An arginine on a helix of the regulatory protein RecX, from Microbacterium, offers a binder two kinds of chemistry: a positively charged tip to pair with, and a long hydrocarbon stem to lie against. The site considered here has several such arginines, set among small alanines and glycines. The binder is a helical miniprotein of 89 residues.

The target sequence is: MVAFRPSDGEKLAPVTSLDAHRGERRAPEAESEDAPPALPDLEAAAVRALSRRNLTEREVAKLVREKGGDARQAEAVLERLRELGYVDDSRVAEELVHRLADGRGKSRAVVAREMAARGVPSDIGDAALDGISDEHERTVAVELALKRGAQLSSADDQAFTRRLTGYLARRGYAGDIVREAVAAAAAERRSSVRFR

The starting binder is: SDEEEDLADDKQNLKNLLEEAKGYIDQLQAEFDKRNLSEESRKEFEGIKARYEAIRKEAEAGGDAKALIVRMNDLLKRIFKLMKDVAKQ

Backbone model:
């Protein structure tokens, strides 16, 4: 009987455990050259990718498809990875806010576009972006312009304005914010020179 | 020189933004071709397309890359807002 078979089916330590007798486990066609990949292999590939960086569910599904999996296999992988907590679109969204807005001073619009490009659902992305109000974004842009402007003490007025405009434009700020932030830095520069 | 490198970087950045915007516009065009979307959204989309073409033509004519990047930032913000509005309909 079964009890004396650690054989077992047992077989044993592996997660996939085993063997033909379980009846409901039919060998997948993964071993043939043209068979779709086995589900455990697709899952392992996704886990390896996730160990290198956070991925969205859409990115995991894309990876499964690129490895030859079909739509059912992609959903099975995602269901398992959700259960394990290895995939979480909110975590990707929060990471993007931290890295791009907090770390690199990118505008809210740039972060939103990156979230969409990565496959963050819009409701999740909007929730993560709620912490970047219009007023906060203006404040950050002005702070960036003041800090950068202090490094441009030798530039003439036209070069000062042109370089600050380019600096903020490369971070994705809209024109009204760029003009406001550059004007604030120009005013600070004039006030600083007068007190000397 | 640093000025020449800055200008080349800005021209490349502008080119990249134009390509990105074109992709969104093509997606929106497909939606407007397939669906009966609001008159307000359709009017906004026509304004977006007109503005995109104006910026693209100025870029081809050698316009100021820094100024055009700022205008592209404004346009991409409009585009993304419209994409969200379309998704909600």
């Amino acid at each position: 009987m079964v009890a004396f078979r650690p054989s077992d089916g047992e077989k044993l330590a592996p997660v996939t455990s085993l063997d033909a007798h379980r009846g409901e486990r039919r060998a997948p066609e993964a071993e043939s050259e043209d068979a779709p990949p086995a589900l455990p292999d697709l899952e392992a590939a996704a886990v390896r990718a996730l160990s290198r960086r956070n991925l969205t569910e859409r990115e995991v599904a894309k990876l499964v498809r690129e490895k030859g999996g079909d739509a059912r296999q992609a959903e099975a992988v995602l269901e398992r990875l959700r259960e394990l907590g290895y995939v979480d679109d909110s975590r990707v969204a929060e990471e993007l806010v931290h890295r791009l807005a907090d770390g690199r001073g990118k505008s809210r619009a740039v972060v939103a576009r990156e979230m969409a490009a990565r496959g963050v659902p819009s409701d999740i992305g909007d929730a993560a972006l709620d912490g970047i109000s219009d007023e906060h974004e203006r404040t950050v842009a002005v702070e960036l312009a003041l800090k950068r402007g202090a490094q441009l003490s030798s530039a003439d007025d036209q070069a000062f304005t042109r370089r600050l405009t380019g600096y903020l434009a490369r971070r994705g700020y809209a024109g009204d914010i760029v003009r406001e932030a550059v004007a604030a830095a120009a005013a600070e520069r004039r006030s600083s020179v007068r007190f000397r | 020189s640093d000025e020449e490198e800055d200008l080349a970087d800005d021209k490349q950045n502008l080119k990249n933004l134009l390509e990105e915007a074109k992709g969104y516009i093509d997606q929106l065009q497909a939606e407007f071709d397939k669906r009966n979307l609001s008159e307000e959204s359709r009017k906004e989309f026509e304004g977006i397309k007109a503005r995109y073409e104006a910026i693209r033509k100025e870029a081809e004519a050698g316009g100021d890359a820094k100024a055009l990047i700022v205008r592209m930032n404004d346009l991409l913000k409009r585009i993304f807002k419209l994409m969200k509005d379309v998704a909600k309909q």

Every structure and every effect on binding described here comes from calculation, not experiment.

At the start, binder helix 1 pairs D10 with target R170 and E20 with target R113, while helix 3 supplies most of the other contacts. Each mutant is built on the best design so far, the incumbent, and judged against it.

What happens when N73->I puts a hydrophobic side chain in the middle of binder helix 3? The mutant is predicted to bind far worse. N73 hydrogen-bonds to the backbone of target A169 and Y173 and rests against G172 and Y173, whereas with isoleucine no reliable bound arrangement emerges. The isoleucine side chain cannot form those hydrogen bonds, which probably explains the loss. N73 stays.

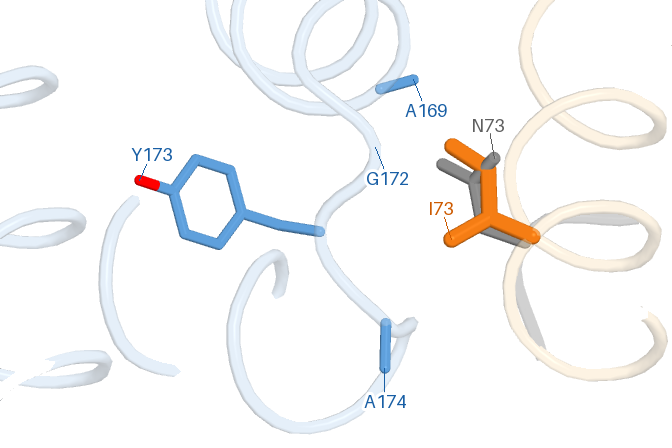
N73->I beside target A169, G172, Y173 and A174, with the old side chain gray, the new one orange and target residues blue. These views use one predicted model apiece and draw its polar contacts as dashes; the description keeps to bonds found in a majority of the models.

Can an acid stand in for an aromatic ring further along that helix, as in F80->D? Predicted affinity falls steeply. F80 lies against target R113 and A116, and the mutant cannot be placed on the target with any certainty. An acid near an arginine may sound attractive, but aspartate is short and seems a poor substitute for a broad nonpolar face. The replacement is dropped.

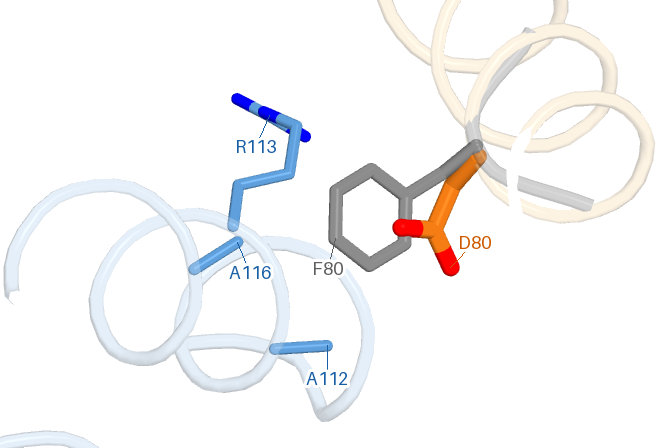
F80->D overlaid on the earlier pose, with target A112, R113 and A116.

What about two smaller side chains together, E3->S in helix 1 and I69->A in helix 3? The pair is predicted to strengthen binding, and both replacements enter the incumbent. E3 only grazes target R162, and S3 has no lasting contact. I69 sits against target A169, which A69 hardly reaches. Elsewhere, binder D9 and N13 now meet target R170, binder Y24 meets target R113, and binder K66 no longer lies near the like charge of R170. Less bulk at 69 may let the helices settle better, but neither replacement can be credited alone.

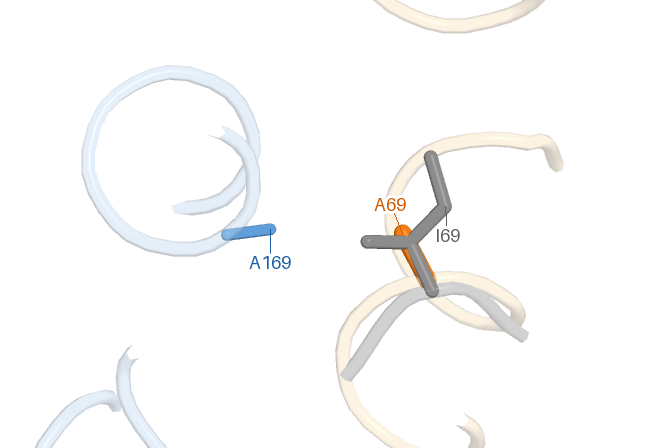
I69->A next to target A169.

Does a binder loop tolerate D64->I? The modelled interaction gets much weaker. In the incumbent, D64 forms a salt bridge with target R162, while the mutant yields no convincing complex. Losing the charge pair is a likely cause, though a branched hydrophobic residue could also disturb the loop. D64 is retained.

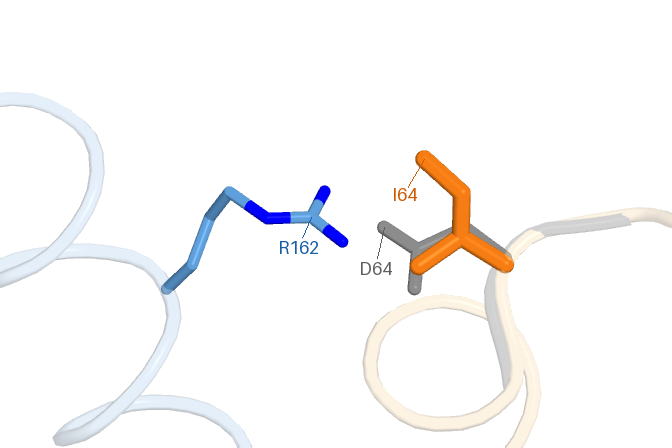
D64->I overlaid on the earlier pose, with target R162.

How does helix 3 fare with L76->H? This mutant is predicted to bind much worse and is set aside. Leucine presses on target R113, but histidine scarcely brushes it. Binder Y24 also loses R113, and binder F80 loses target A112 and A116. A rigid, more polar ring apparently unsettles the whole nonpolar cluster around this arginine.

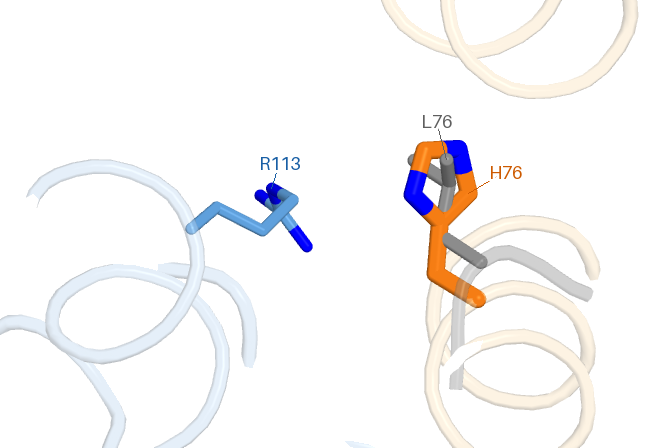
L76->H beside target R113.

Would an acid near the same arginine help, through L17->E in helix 1? Predicted affinity drops sharply, so the leucine remains. L17 makes only glancing contact with target R113, yet the glutamate version finds no dependable binding position. So slight a contact does not explain the result. Perhaps the leucine helps hold the binder's own helices together.

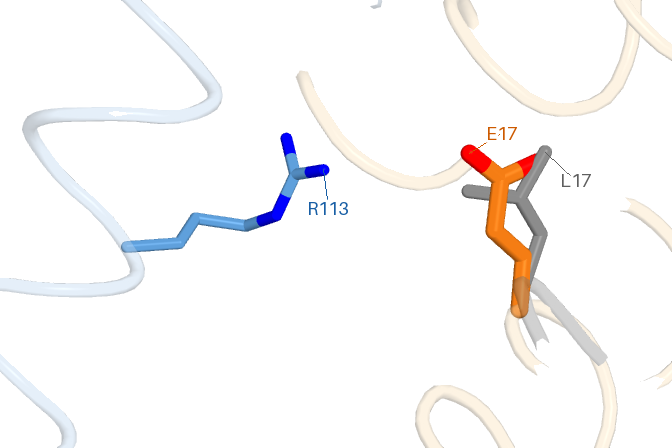
L17->E overlaid on the earlier pose, with target R113.

And a positive charge on helix 1, with Y24->K? It is predicted to weaken binding greatly. Y24 leans on target R113, and with lysine the model no longer settles on a trustworthy complex. The ring is gone and a like charge is brought toward the arginine, either of which might contribute. The incumbent keeps its tyrosine.

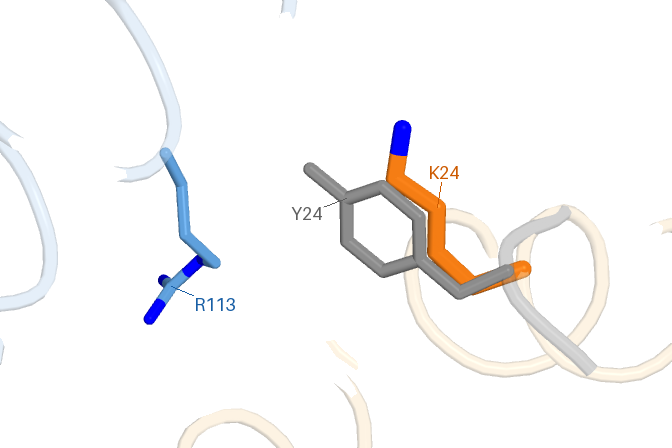
Y24->K beside target R113.

Is a large ring welcome earlier in helix 1, as D9->W? The modelled interaction becomes far weaker, and the mutant is discarded. D9 lies against target R170, while the tryptophan version has no well-defined bound position. Tryptophan removes a negative charge beside the arginine and may also be too bulky for the space.

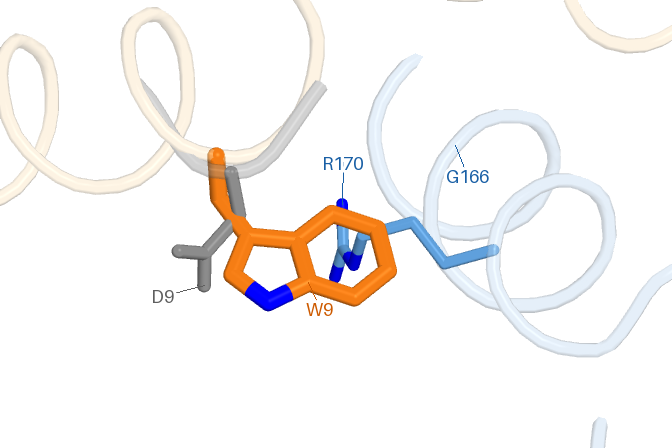
D9->W overlaid on the earlier pose, with target G166 and R170.

What if helix 3 takes K66->Y and N73->L at once? The double mutant is predicted to bind far worse, and neither replacement is kept. K66 touches target R162 and G166, despite sharing a charge with R162, and N73 holds the target backbone at A169 and Y173. No credible complex remains after the change. Given the earlier result with isoleucine, losing the asparagine could be enough, so the effect of tyrosine at 66 remains unknown.

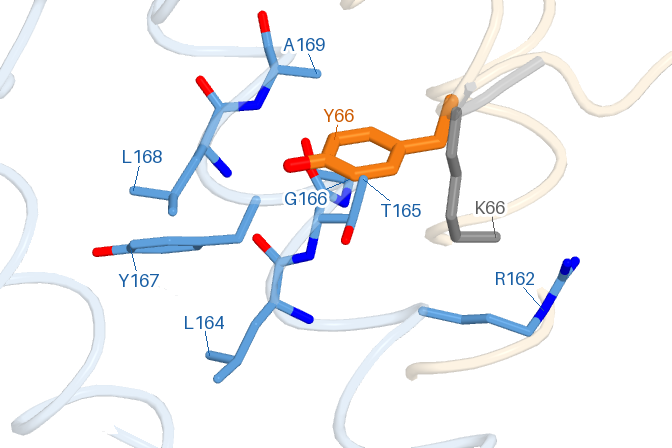
K66->Y overlaid on the earlier pose, with target R162 and the stretch from L164 to A169.

Does a single extra methylene matter, in D9->E? Predicted affinity rises, and this mutant becomes the incumbent. E9 still rests on target R170 and now forms a salt bridge with it too, presumably thanks to its longer reach. Unlike tryptophan, it adds length while keeping the charge. Meanwhile binder D74 gives up a contact with target A174 but escapes the nearby like charge of target D176.

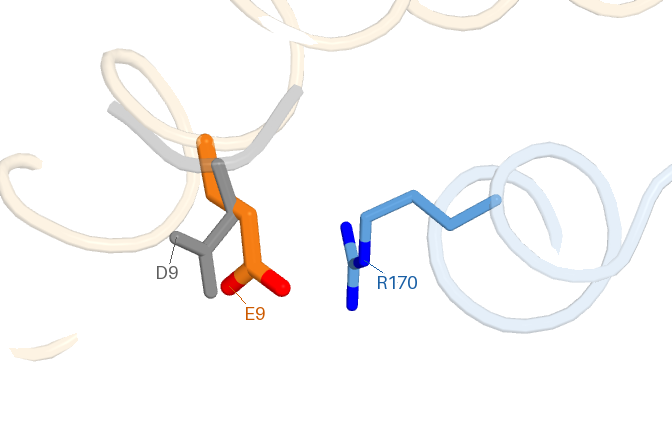
D9->E beside target R170.

What follows from exchanging two acids, with E20->Y in helix 1 and D74->S in helix 3? Together they are predicted to weaken binding severely, so both acids stay. E20 lies along target R113 and forms a salt bridge with it, and D74 hydrogen-bonds to the backbone of target G175. The mutant's placement is too uncertain to read contacts from. Tyrosine cannot supply the charge pair and serine may be too short for the backbone bond, but their effects cannot be separated.

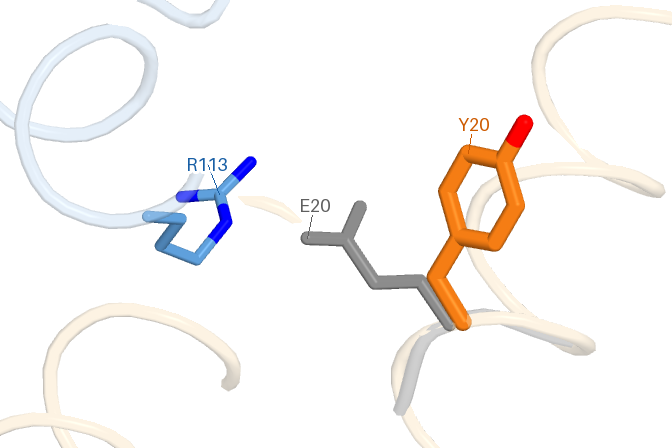
E20->Y overlaid on the earlier pose, with target R113.

How does a neutral amide do near the start of helix 3, with K66->Q? The modelled interaction gets stronger, and Q66 is carried forward. Lysine contacts target R162 and G166 while holding its positive charge close to that arginine. Glutamine contacts R162 and T165 without the repulsion, a plausible source of the gain. In addition, binder D6 acquires salt bridges with target R148 and R170, and binder V70 comes to rest on target A174.

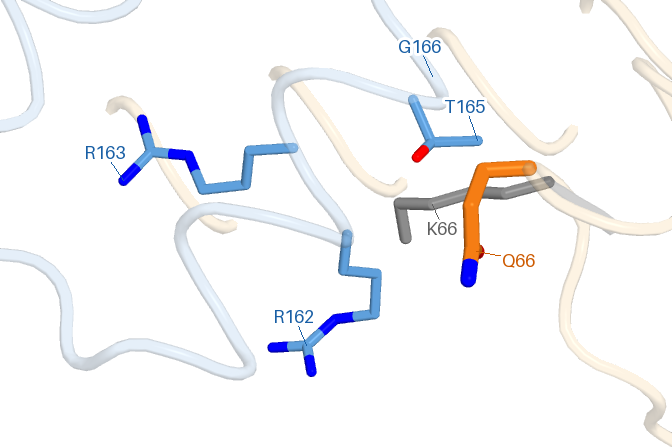
K66->Q among target R162, R163, T165 and G166.

What does a long, charged side chain do later in helix 3, with I79->R? The mutant is predicted to bind much worse and is not adopted. I79 has no persistent target contact, whereas R79 forms a salt bridge with target D126. The binder shifts, however. Its D2 pairs with target R163, and its Q27 and Q66 hydrogen-bond to target S122 and the R162 backbone, respectively. In exchange, binder D6, Y24 and V70 lose their respective contacts with target R148, R113 and A174. The new polar contacts apparently do not repay the disturbed fit, and the isoleucine may also support the binder's core.

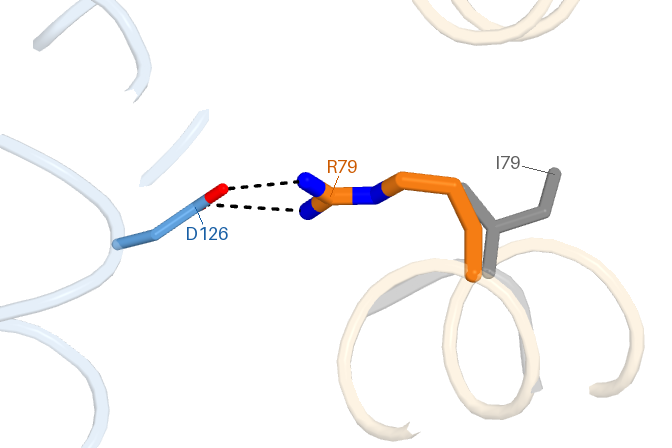
I79->R with target D126, the earlier binder overlaid on the new pose.

What comes of combining Y24->A in helix 1 with L76->M in helix 3? Predicted affinity is about unchanged, and the incumbent stands. A24 lacks the tyrosine's contact with target R113, while M76 lies against that arginine as leucine does. Flexible, nonpolar methionine seems to preserve what histidine could not. The ring at 24 looks dispensable, at least alongside M76, which suggests that lysine's trouble there comes mainly from its charge.

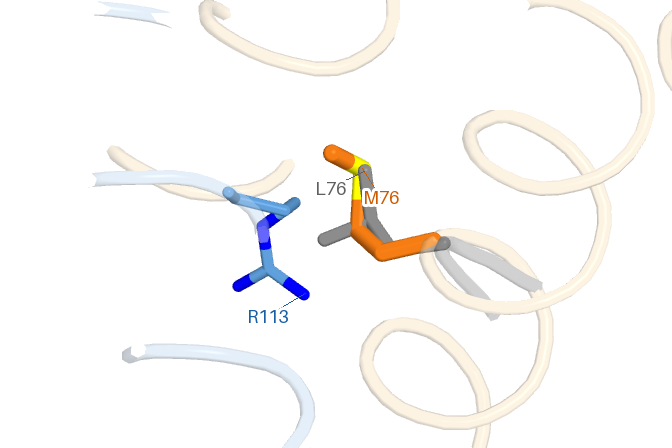
L76->M beside target R113.

Does more hydrophobic surface pay, with N13->M in helix 1 and F80->W in helix 3? Predicted affinity falls a long way, and both replacements are left out. M13 keeps the asparagine's contact with target R170 and adds A169. W80 keeps target R113 and A116 but loses A112. Binder D6 also loses its salt bridges to target R148 and R170, and binder N73 no longer rests against target Y173. The added bulk may pry the interface out of register, though either replacement could be responsible.

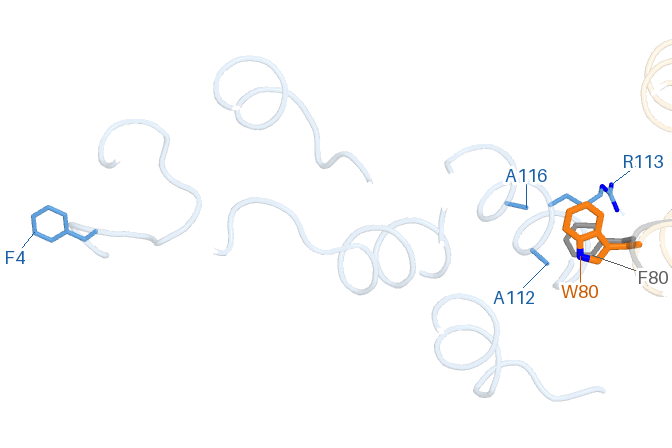
F80->W with target F4, A112, R113 and A116.

The best design overall carries E3->S, D9->E, K66->Q and I69->A, and is predicted to bind far better than the start, in a confidently modelled complex.

Its sequence is: SDSEEDLAEDKQNLKNLLEEAKGYIDQLQAEFDKRNLSEESRKEFEGIKARYEAIRKEAEAGGDAQALAVRMNDLLKRIFKLMKDVAKQ

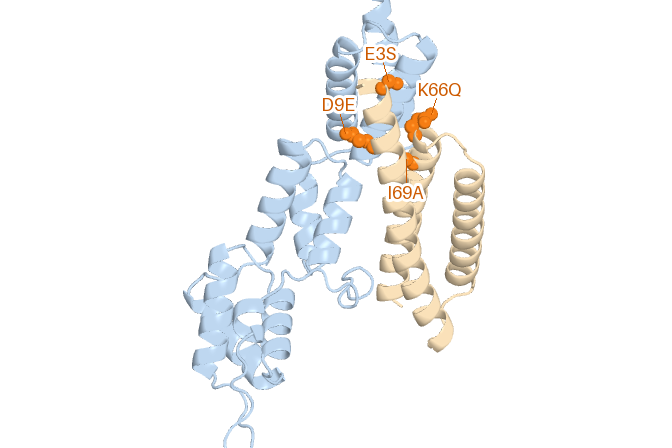
The final complex, with the target pale blue, the binder pale orange and the side chains that differ from the start as orange spheres.

What, then, does RecX want from a binder? The predictions favor acids facing its arginines. Binder D6, E9 and D10 gather around target R170, with glutamate preferred at 9 and D6 also reaching target R148 and R163. Near target R162, they favor keeping binder D64 and using neutral glutamine instead of lysine at 66. A small residue at 69 fits too, though it is tested only together with serine at 3.

Along helix 3, the models favor N73 for hydrogen bonds to the target backbone, flanked by binder V70 and D74 against the loop around target A174. At target R113, they favor a nonpolar chain at binder 76 and phenylalanine at 80, with binder E20 pairing the charge and binder K84 bridging to target D126 nearby.

The predictions argue against lysine at 24, tryptophan at 9, hydrophobic substitutes for N73, and the polar or charged residues tried at 17, 76, 79 and 80. They favor modest adjustments of charge and reach that preserve the fit at both R113 and R170 over a new contact gained at the expense of existing ones.